Researcher: The target is a bacterial PqqD family protein: MIMPTKIIKPVDCLFSISSAVLKIIKNKKLSVDDLLEEVNLHYYKKITIDKLLLCLNFLYLIDKIEEDNEIITLKIN

The starting nanobody, numbered sequentially along its chain, is: QLQLVESGGGLVQAGGSMRLSCAASRNHKSPLMGWHRQAPGKQRELVAKILLRTTSYADSVKGRFTISRDNTKNTVYLQMNSLKVEDTAVYYCAAFEGPFTPAYWGQGTQVTVSS

Modelled complex:
């Protein structure tokens, strides 16, 4: 019998990172570079700019964040 | 279906400049687009990404390449300056519509840098 190996999919990592991002920007307005630094201070592992950009793209498409002059803010609806 | 069409590739001498364009077939709301390249015998590698106004570059191209976009034309550009022979590759445009969908890719445009 082949035991299935649990594999953490990249999309599950993106949801976890996105949750951390929302927590940080709840009370802060940050540039992408400053946001990356802040996530990497609190997240259980260091993430790349590429992963952060994927998370921000997702959050933008679901209307949770906005950007003005390279500053990322939580969208108030 | 979203289609991406690259243009602007060709032959250029080392030290020269070239601008690539990537036109989307329709208006779309994906803020993340990018350029990748694949040299013969190598894996496809990231060159540049743009999210709204934020840009990110591979170390090998920083200071020489600039990504930009014109949202009124649904077009992303890659300005390539100070070209080197090692920049020779097929350049692909990509658009990312979310975590559950694969990226959309163009068919690529050949860039050849001669010494």
């Amino acid at each position: 019998m082949i035991m299935p190996t649990k594999i953490i999919k990249p999309v599950d990592c993106l949801f976890s990172i996105s949750s951390a991002v929302l927590k940080i920007i709840k009370n802060k307005k940050l540039s992408v570079d400053d946001l990356l630094e802040e996530v990497n201070l609190h997240y259980y592992k260091k993430i790349t700019i590429d992963k952060l950009l994927l998370c921000l793209n997702f959050l933008y498409l679901i209307d949770k964040i906005e950007e003005d002059n390279e500053i990322i803010t939580l969208k108030i609806n | 279906q979203l289609q991406l069409v690259e243009s602007g590739g060709g032959l250029v001498q080392a030290g020269g400049s070239m601008r690539l364009s990537c036109a989307a077939s329709r208006n779309h709301k994906s803020p993340l687009m990018g350029w990748h390249r694949q040299a013969p015998g190598k894996q496809r590698e990231l060159v540049a990404k743009i999210l709204l106004r934020t840009t990110s570059y591979a170390d090998s191209v920083k200071g020489r390449f600039t990504i930009s976009r014109d949202n009124t034309k649904n077009t992303v550009y890659l300005q390539m300056n100070s070209l080197k022979v090692e920049d020779t590759a097929v350049y692909y445009c990509a658009a990312f519509e979310g975590p559950f969908t694969p990226a959309y890719w163009g068919q690529g445009t050949q860039v050849t840098v001669s010494s």

Modeller: All structures and binding effects here are computed, not measured.

Researcher: Round 1 is L32E+L52F. Binder L32, in CDR1, lies against target L53, L54 and N57, with a backbone hydrogen bond to N57. Binder L52, in CDR2, meets target Y60 and E67. What happens?

Modeller: Predicted binding is reduced, so the starting design remains the parent, the best so far. No reliable pose emerges, and the two substitutions' effects cannot be separated here.

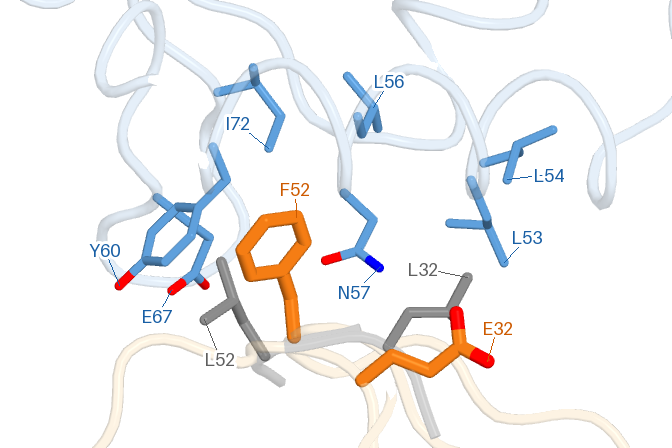
L32E+L52F near target L53, L54, N57, Y60 and E67, with old side chains gray, new ones orange and target residues blue. The close-ups each come from a single predicted structure, whose polar contacts are dashed; the discussion ignores those that don't recur across predictions.

Researcher: Round 2 is L52H+E97T. Binder L52 contacts target Y60 and E67, while E97, in CDR3, only grazes target N57 and L61.

Modeller: The pair is predicted to impair binding and is dropped. Histidine may be too polar to replace leucine, but the pose is uncertain and E97T could also be responsible.

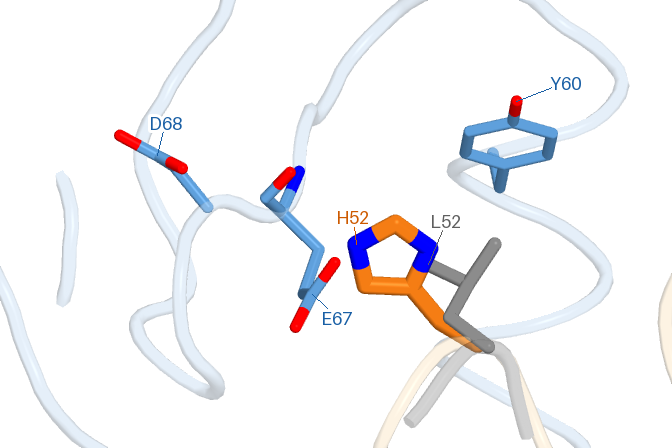
L52H laid onto the parent's pose, beside target Y60, E67 and D68.

Researcher: What about L32N in round 3, replacing the leucine against target L53, L54 and N57?

Modeller: It is predicted to destabilize the complex, and the parent stays. There is no dependable pose, but polar asparagine is plausibly a poor partner for two target leucines.

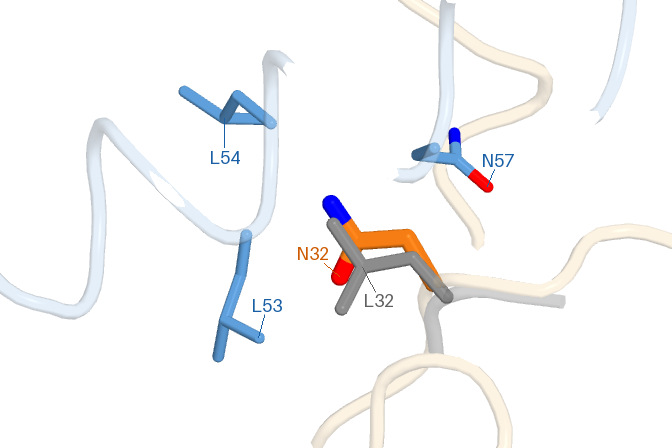
L32N laid onto the parent's pose, near target L53, L54 and N57.

Researcher: Round 4 is S56R+P99L. Binder S56, in CDR2, touches target I49, and P99, in CDR3, rests on the target's helical residues L14 and F58.

Modeller: Predicted binding is improved, and both substitutions enter the parent. R56 keeps target I49 and forms a salt bridge with D33, while L99 adds target F15 and L54 to proline's contacts. Elsewhere, binder K49 pairs with target D50 and touches L53, and binder R53 meets target E67. Charge pairing, wider hydrophobic contact or both could explain the gain.

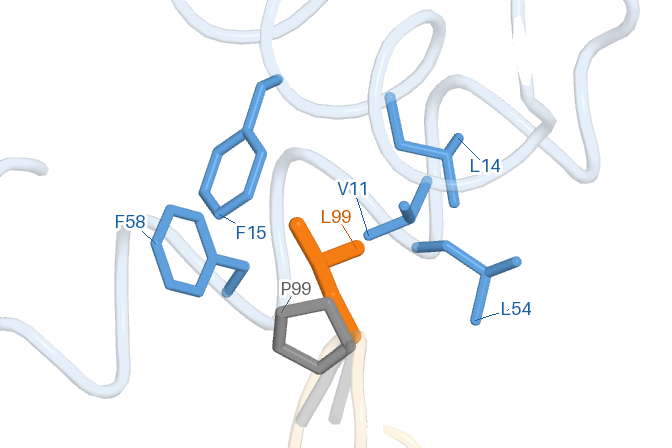
P99L among target V11, L14, F15, L54 and F58.

Researcher: In round 5, R56W replaces the arginine that touches target I49 and pairs with D33. How does it fare?

Modeller: It is predicted to diminish binding, so arginine stays. Tryptophan still reaches target I49, but the salt bridge disappears, as does binder K49's contact with target L53. Bulk apparently cannot replace positive charge beside this acidic patch.

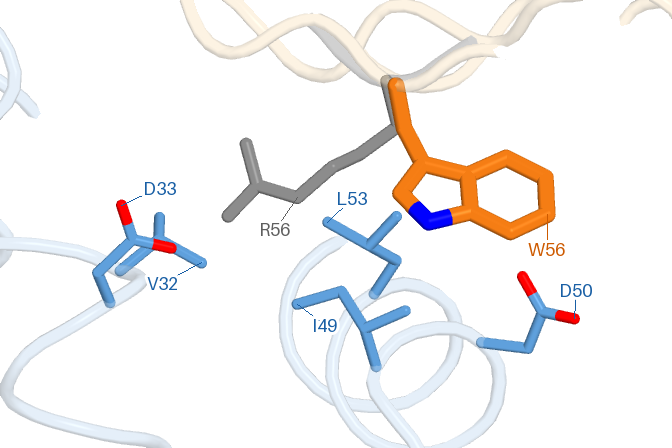
R56W near target V32, D33, I49, D50 and L53.

Researcher: Round 6 is L52I+E97D, changing the leucine on target Y60 and E67 and the glutamate that skims target N57 and L61.

Modeller: Predicted binding is essentially unchanged, and the parent is retained. I52 keeps leucine's partners, as suits a similar hydrophobic side chain, while the shorter D97 makes no lasting contact. Binder F96 gains target L54, and binder K49 loses target L53.

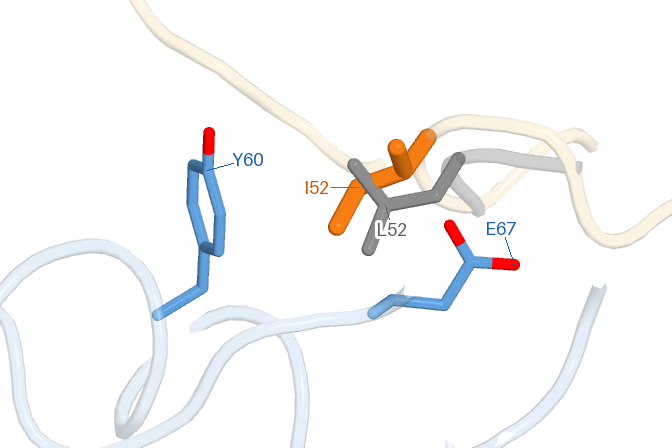
L52I beside target Y60 and E67.

Researcher: Round 7 brings R53K+F96W. Binder R53 lies against target E67 and E70, forming a salt bridge with E67. Binder F96, in CDR3, has a backbone hydrogen bond to target N57.

Modeller: Predicted binding stays about level, and neither is kept. K53 touches only target E70, and W96 just brushes target L54 and N57. Binder R56 switches its salt bridge from target D33 to D50, and other packing contacts come and go, so gains may offset losses.

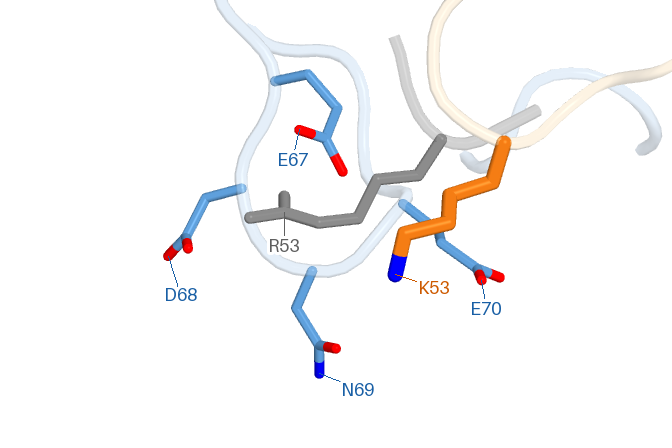
R53K near target E67, D68, N69 and E70.

Researcher: Round 8 is K29R+L99P. Binder K29, in CDR1, hardly reaches target Y60 and L61, whereas binder L99 contacts target L14, F15, L54 and F58.

Modeller: There is little change in predicted binding, so the parent stands. R29 remains peripheral, and P99 keeps only target F58. Leucine's extra contacts seem dispensable, hinting that S56R matters more in round 4, though K29R clouds the comparison.

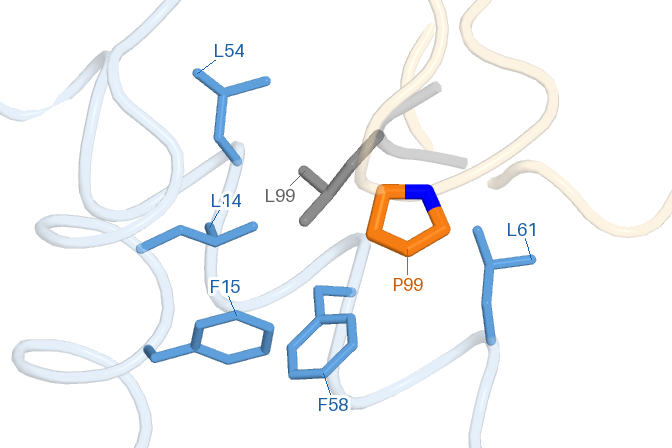
L99P among target L14, F15, L54, F58 and L61.

Researcher: And R56Y+G98V in round 9? Binder R56 engages target D33 and I49, and G98, in CDR3, lightly touches target N57 and L61.

Modeller: Together they are predicted to impair binding and are discarded. No trustworthy pose results. Losing the positive charge would fit round 5, but valine might also strain a loop that accommodates glycine.

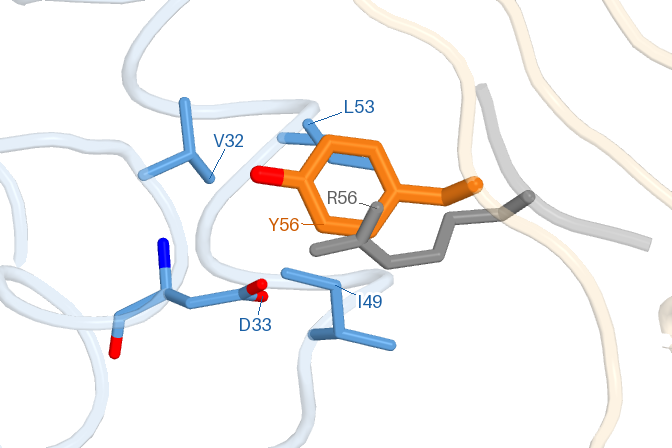
R56Y near target V32, D33, I49 and L53.

Researcher: Round 10 is L52K alone, at the leucine facing target Y60 and E67.

Modeller: Predicted binding is roughly unchanged, and leucine stays. The nanobody adopts a different pose, in which K52 makes a backbone hydrogen bond to target D33 and both packs and forms a salt bridge with target E70. These polar interactions may compensate for the lost packing, but they say little about lysine in the parent's pose.

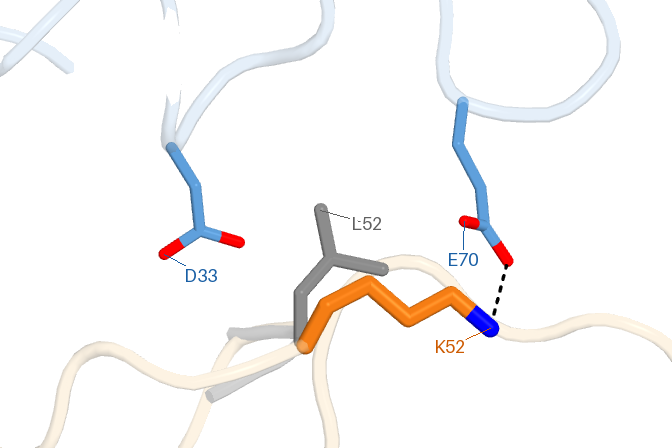
L52K near target D33 and E70, with the parent laid onto the new pose.

Researcher: Round 11 is L32E by itself. In this parent, binder L32 contacts target L54 and N57, with its backbone hydrogen bond to N57.

Modeller: Predicted binding is sharply reduced, and the substitution is rejected. No convincing pose is found. A likely cause is the cost of stripping water from a carboxylate to place it against target leucines.

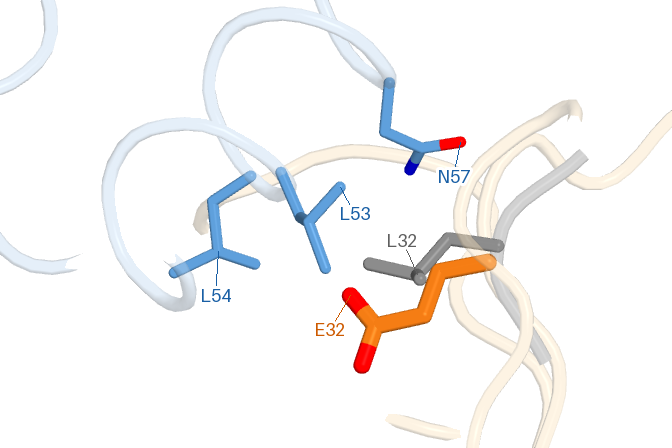
L32E laid onto the parent's pose, near target L53, L54 and N57.

Researcher: Round 12 is L52F by itself, again replacing the leucine on target Y60 and E67.

Modeller: This is predicted to boost binding greatly, and F52 joins the parent. It keeps both partners and reaches target I72, so the larger ring probably fills the space between the helix bearing Y60 and the strand residues. Binder R56 gains a salt bridge to target D50, although binder K49, R53 and T54 each lose some packing. With round 11, this points to L32E as the liability in round 1.

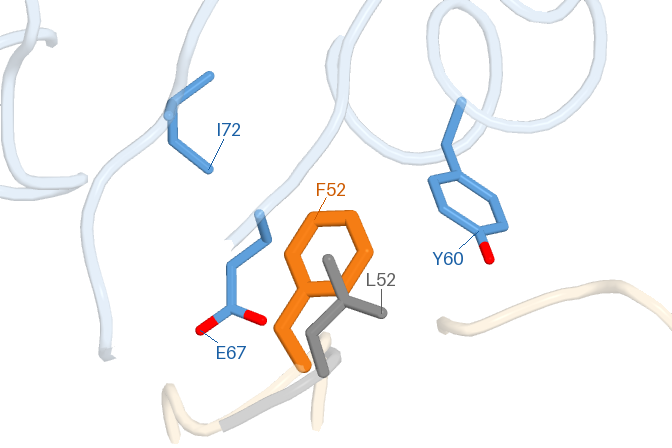
L52F beside target Y60, E67 and I72.

Researcher: Round 13 is R56G+F100Y. Binder R56 touches target I49 and pairs with D50, while F100, in CDR3, sits on target V11 and F15.

Modeller: The combination is predicted to destabilize the complex and is not carried forward. G56 has no persistent contact, and Y100 touches target L14 instead. Either the missing salt bridge or a hydroxyl on a hydrophobic patch could account for the loss.

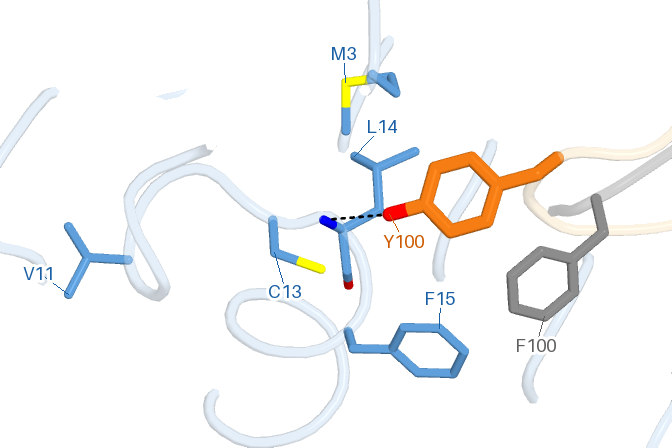
F100Y near target V11, L14 and F15.

Researcher: What does L32Y do in round 14? Binder L32 now rests against target N57 and retains the backbone hydrogen bond.

Modeller: It is predicted to diminish binding severely, so leucine remains. Tyrosine contacts target L53, L54 and N57, but the hydrogen bond is gone, along with binder R56's salt bridge to target D50. The ring may be too large, nudging the binder out of alignment even as it touches more residues.

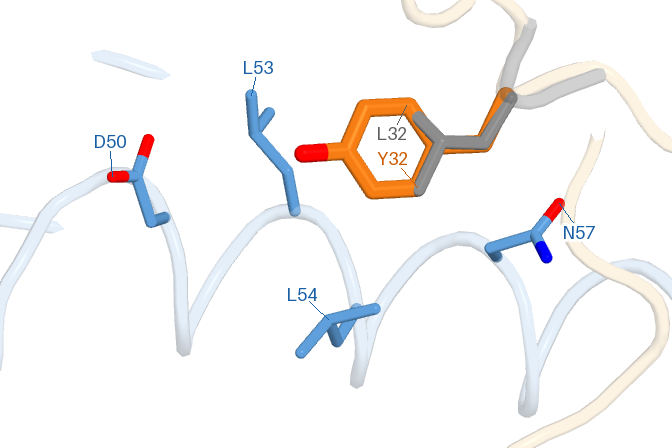
L32Y among target D50, L53, L54 and N57.

Researcher: Round 15 is L32Y+L51I, changing that leucine on target N57 together with binder L51, which reaches from CDR2 to target L53, L56 and N57.

Modeller: Predicted binding is greatly reduced, with no credible pose, and the parent holds. L32Y could suffice to explain this. L51I does not rescue it, and its own effect is unknown.

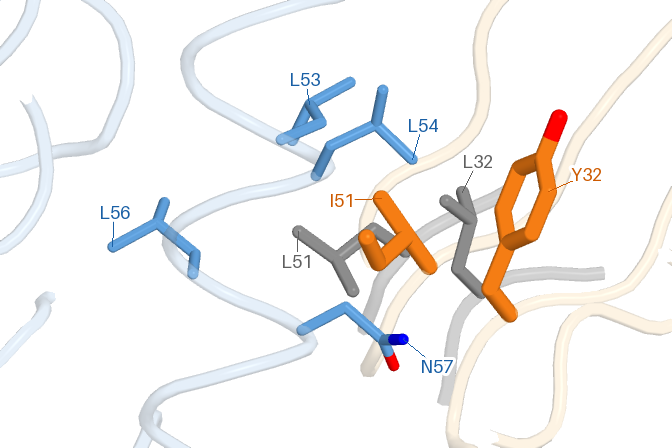
L32Y+L51I near target L53, L54, L56 and N57.

Researcher: Round 16 is T54V+F96Y. Binder T54, in CDR2, touches target L53, and binder F96 makes its backbone hydrogen bond to target N57.

Modeller: The pair is predicted to stabilize the complex and becomes part of the parent. V54 contacts target V32 and L53, while Y96 keeps the hydrogen bond and adds target L54. Binder K49, R56 and F100 also gain packing, though binder L99 loses target L14. Exchanging threonine's hydroxyl for a methyl plausibly suits those hydrophobic neighbors, but neither substitution can be credited alone.

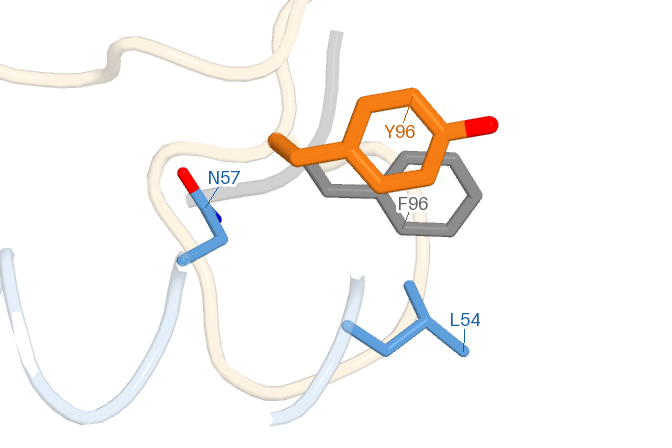
F96Y beside target L54 and N57.

Researcher: In round 17, P31F replaces the CDR1 proline lying against target N57 and Y60. What follows?

Modeller: It is predicted to impair binding substantially, so proline is kept. F31 meets target L61 instead, and binder S30 takes up target Y60. Binder R56, Y96 and F100 lose contact with target L53, L54 and F15, respectively. Such scattered losses suggest that compact, rigid proline helps seat the whole interface.

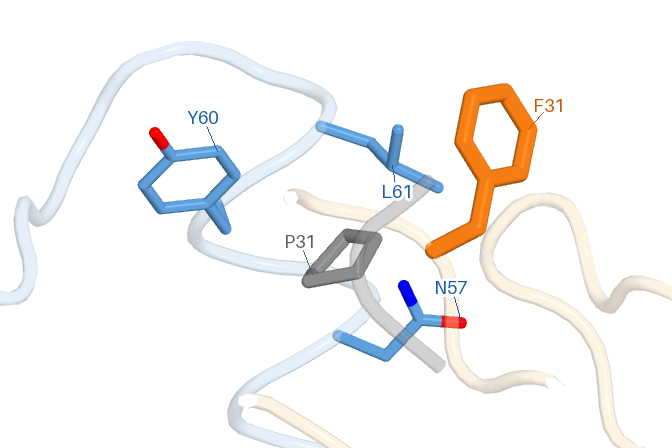
P31F near target N57, Y60 and L61.

Researcher: Round 18 is K29R+F52L. Binder K29 grazes target Y60 and L61, and binder F52 contacts target Y60, E67 and I72.

Modeller: Predicted binding is much reduced, and neither is adopted. R29 stays marginal, while L52 fails to reach target I72 and several neighboring contacts rearrange. Losing the ring is the likelier cause, since round 12 isolates its benefit.

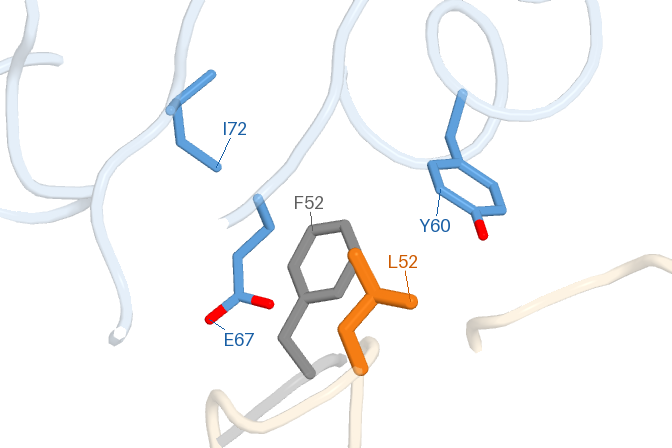
F52L beside target Y60, E67 and I72.

Researcher: Round 19 is L51D, at the leucine against target L53, L56 and N57.

Modeller: It is predicted to destabilize the complex strongly, so the parent stays. No reliable pose is available, but a short, charged aspartate probably both forfeits hydrophobic packing and resists burial beside the target's leucines.

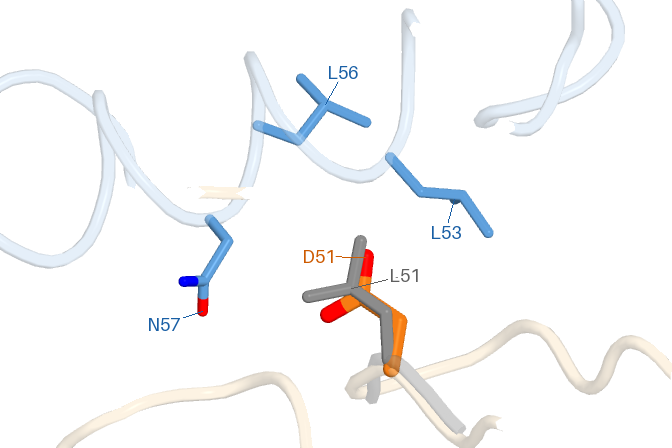
L51D laid onto the parent's pose, near target L53, L56 and N57.

Researcher: Which design is best overall?

Modeller: The one from round 16, carrying L52F+T54V+S56R+F96Y+P99L. Its predicted binding is greatly improved over the start, with moderate confidence in the modelled interface. Its sequence is: QLQLVESGGGLVQAGGSMRLSCAASRNHKSPLMGWHRQAPGKQRELVAKILFRVTRYADSVKGRFTISRDNTKNTVYLQMNSLKVEDTAVYYCAAYEGLFTPAYWGQGTQVTVSS

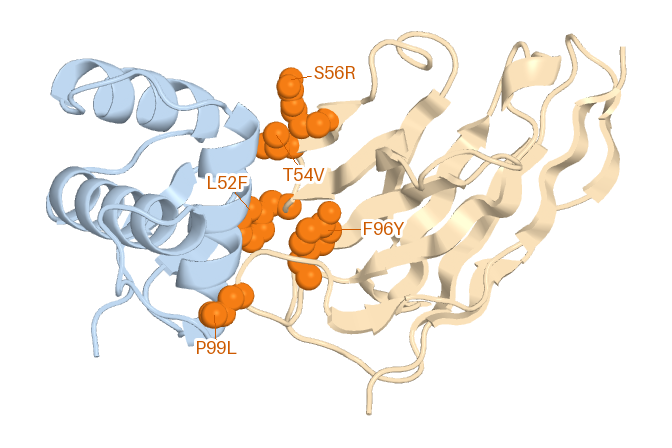
The final complex, with the target pale blue, the binder pale orange and side chains that differ from the start as orange spheres.

Researcher: So what does this target want from a binder?

Modeller: The predictions favor closely fitting hydrophobic side chains along the target's helical surface from L53 to Y60: proline at binder position 31 and leucines at 32 and 51, with backbone hydrogen bonds from 32 and 96 to target N57. The clearest single gain is phenylalanine at 52, spanning target Y60, E67 and I72. Valine at 54 and tyrosine at 96 are favored as a pair.

Around that core, binder K49 and R56 pair with target D50, and binder R53 with target E67, with the case for positive charge strongest at 56. Binder F100 covers the hydrophobic patch around target V11, L14 and F15, while position 99 appears to accept leucine or proline.

The predictions argue against acidic residues at binder 32 or 51, asparagine at 32, bulky rings at 31 or 32, and giving up arginine at 56.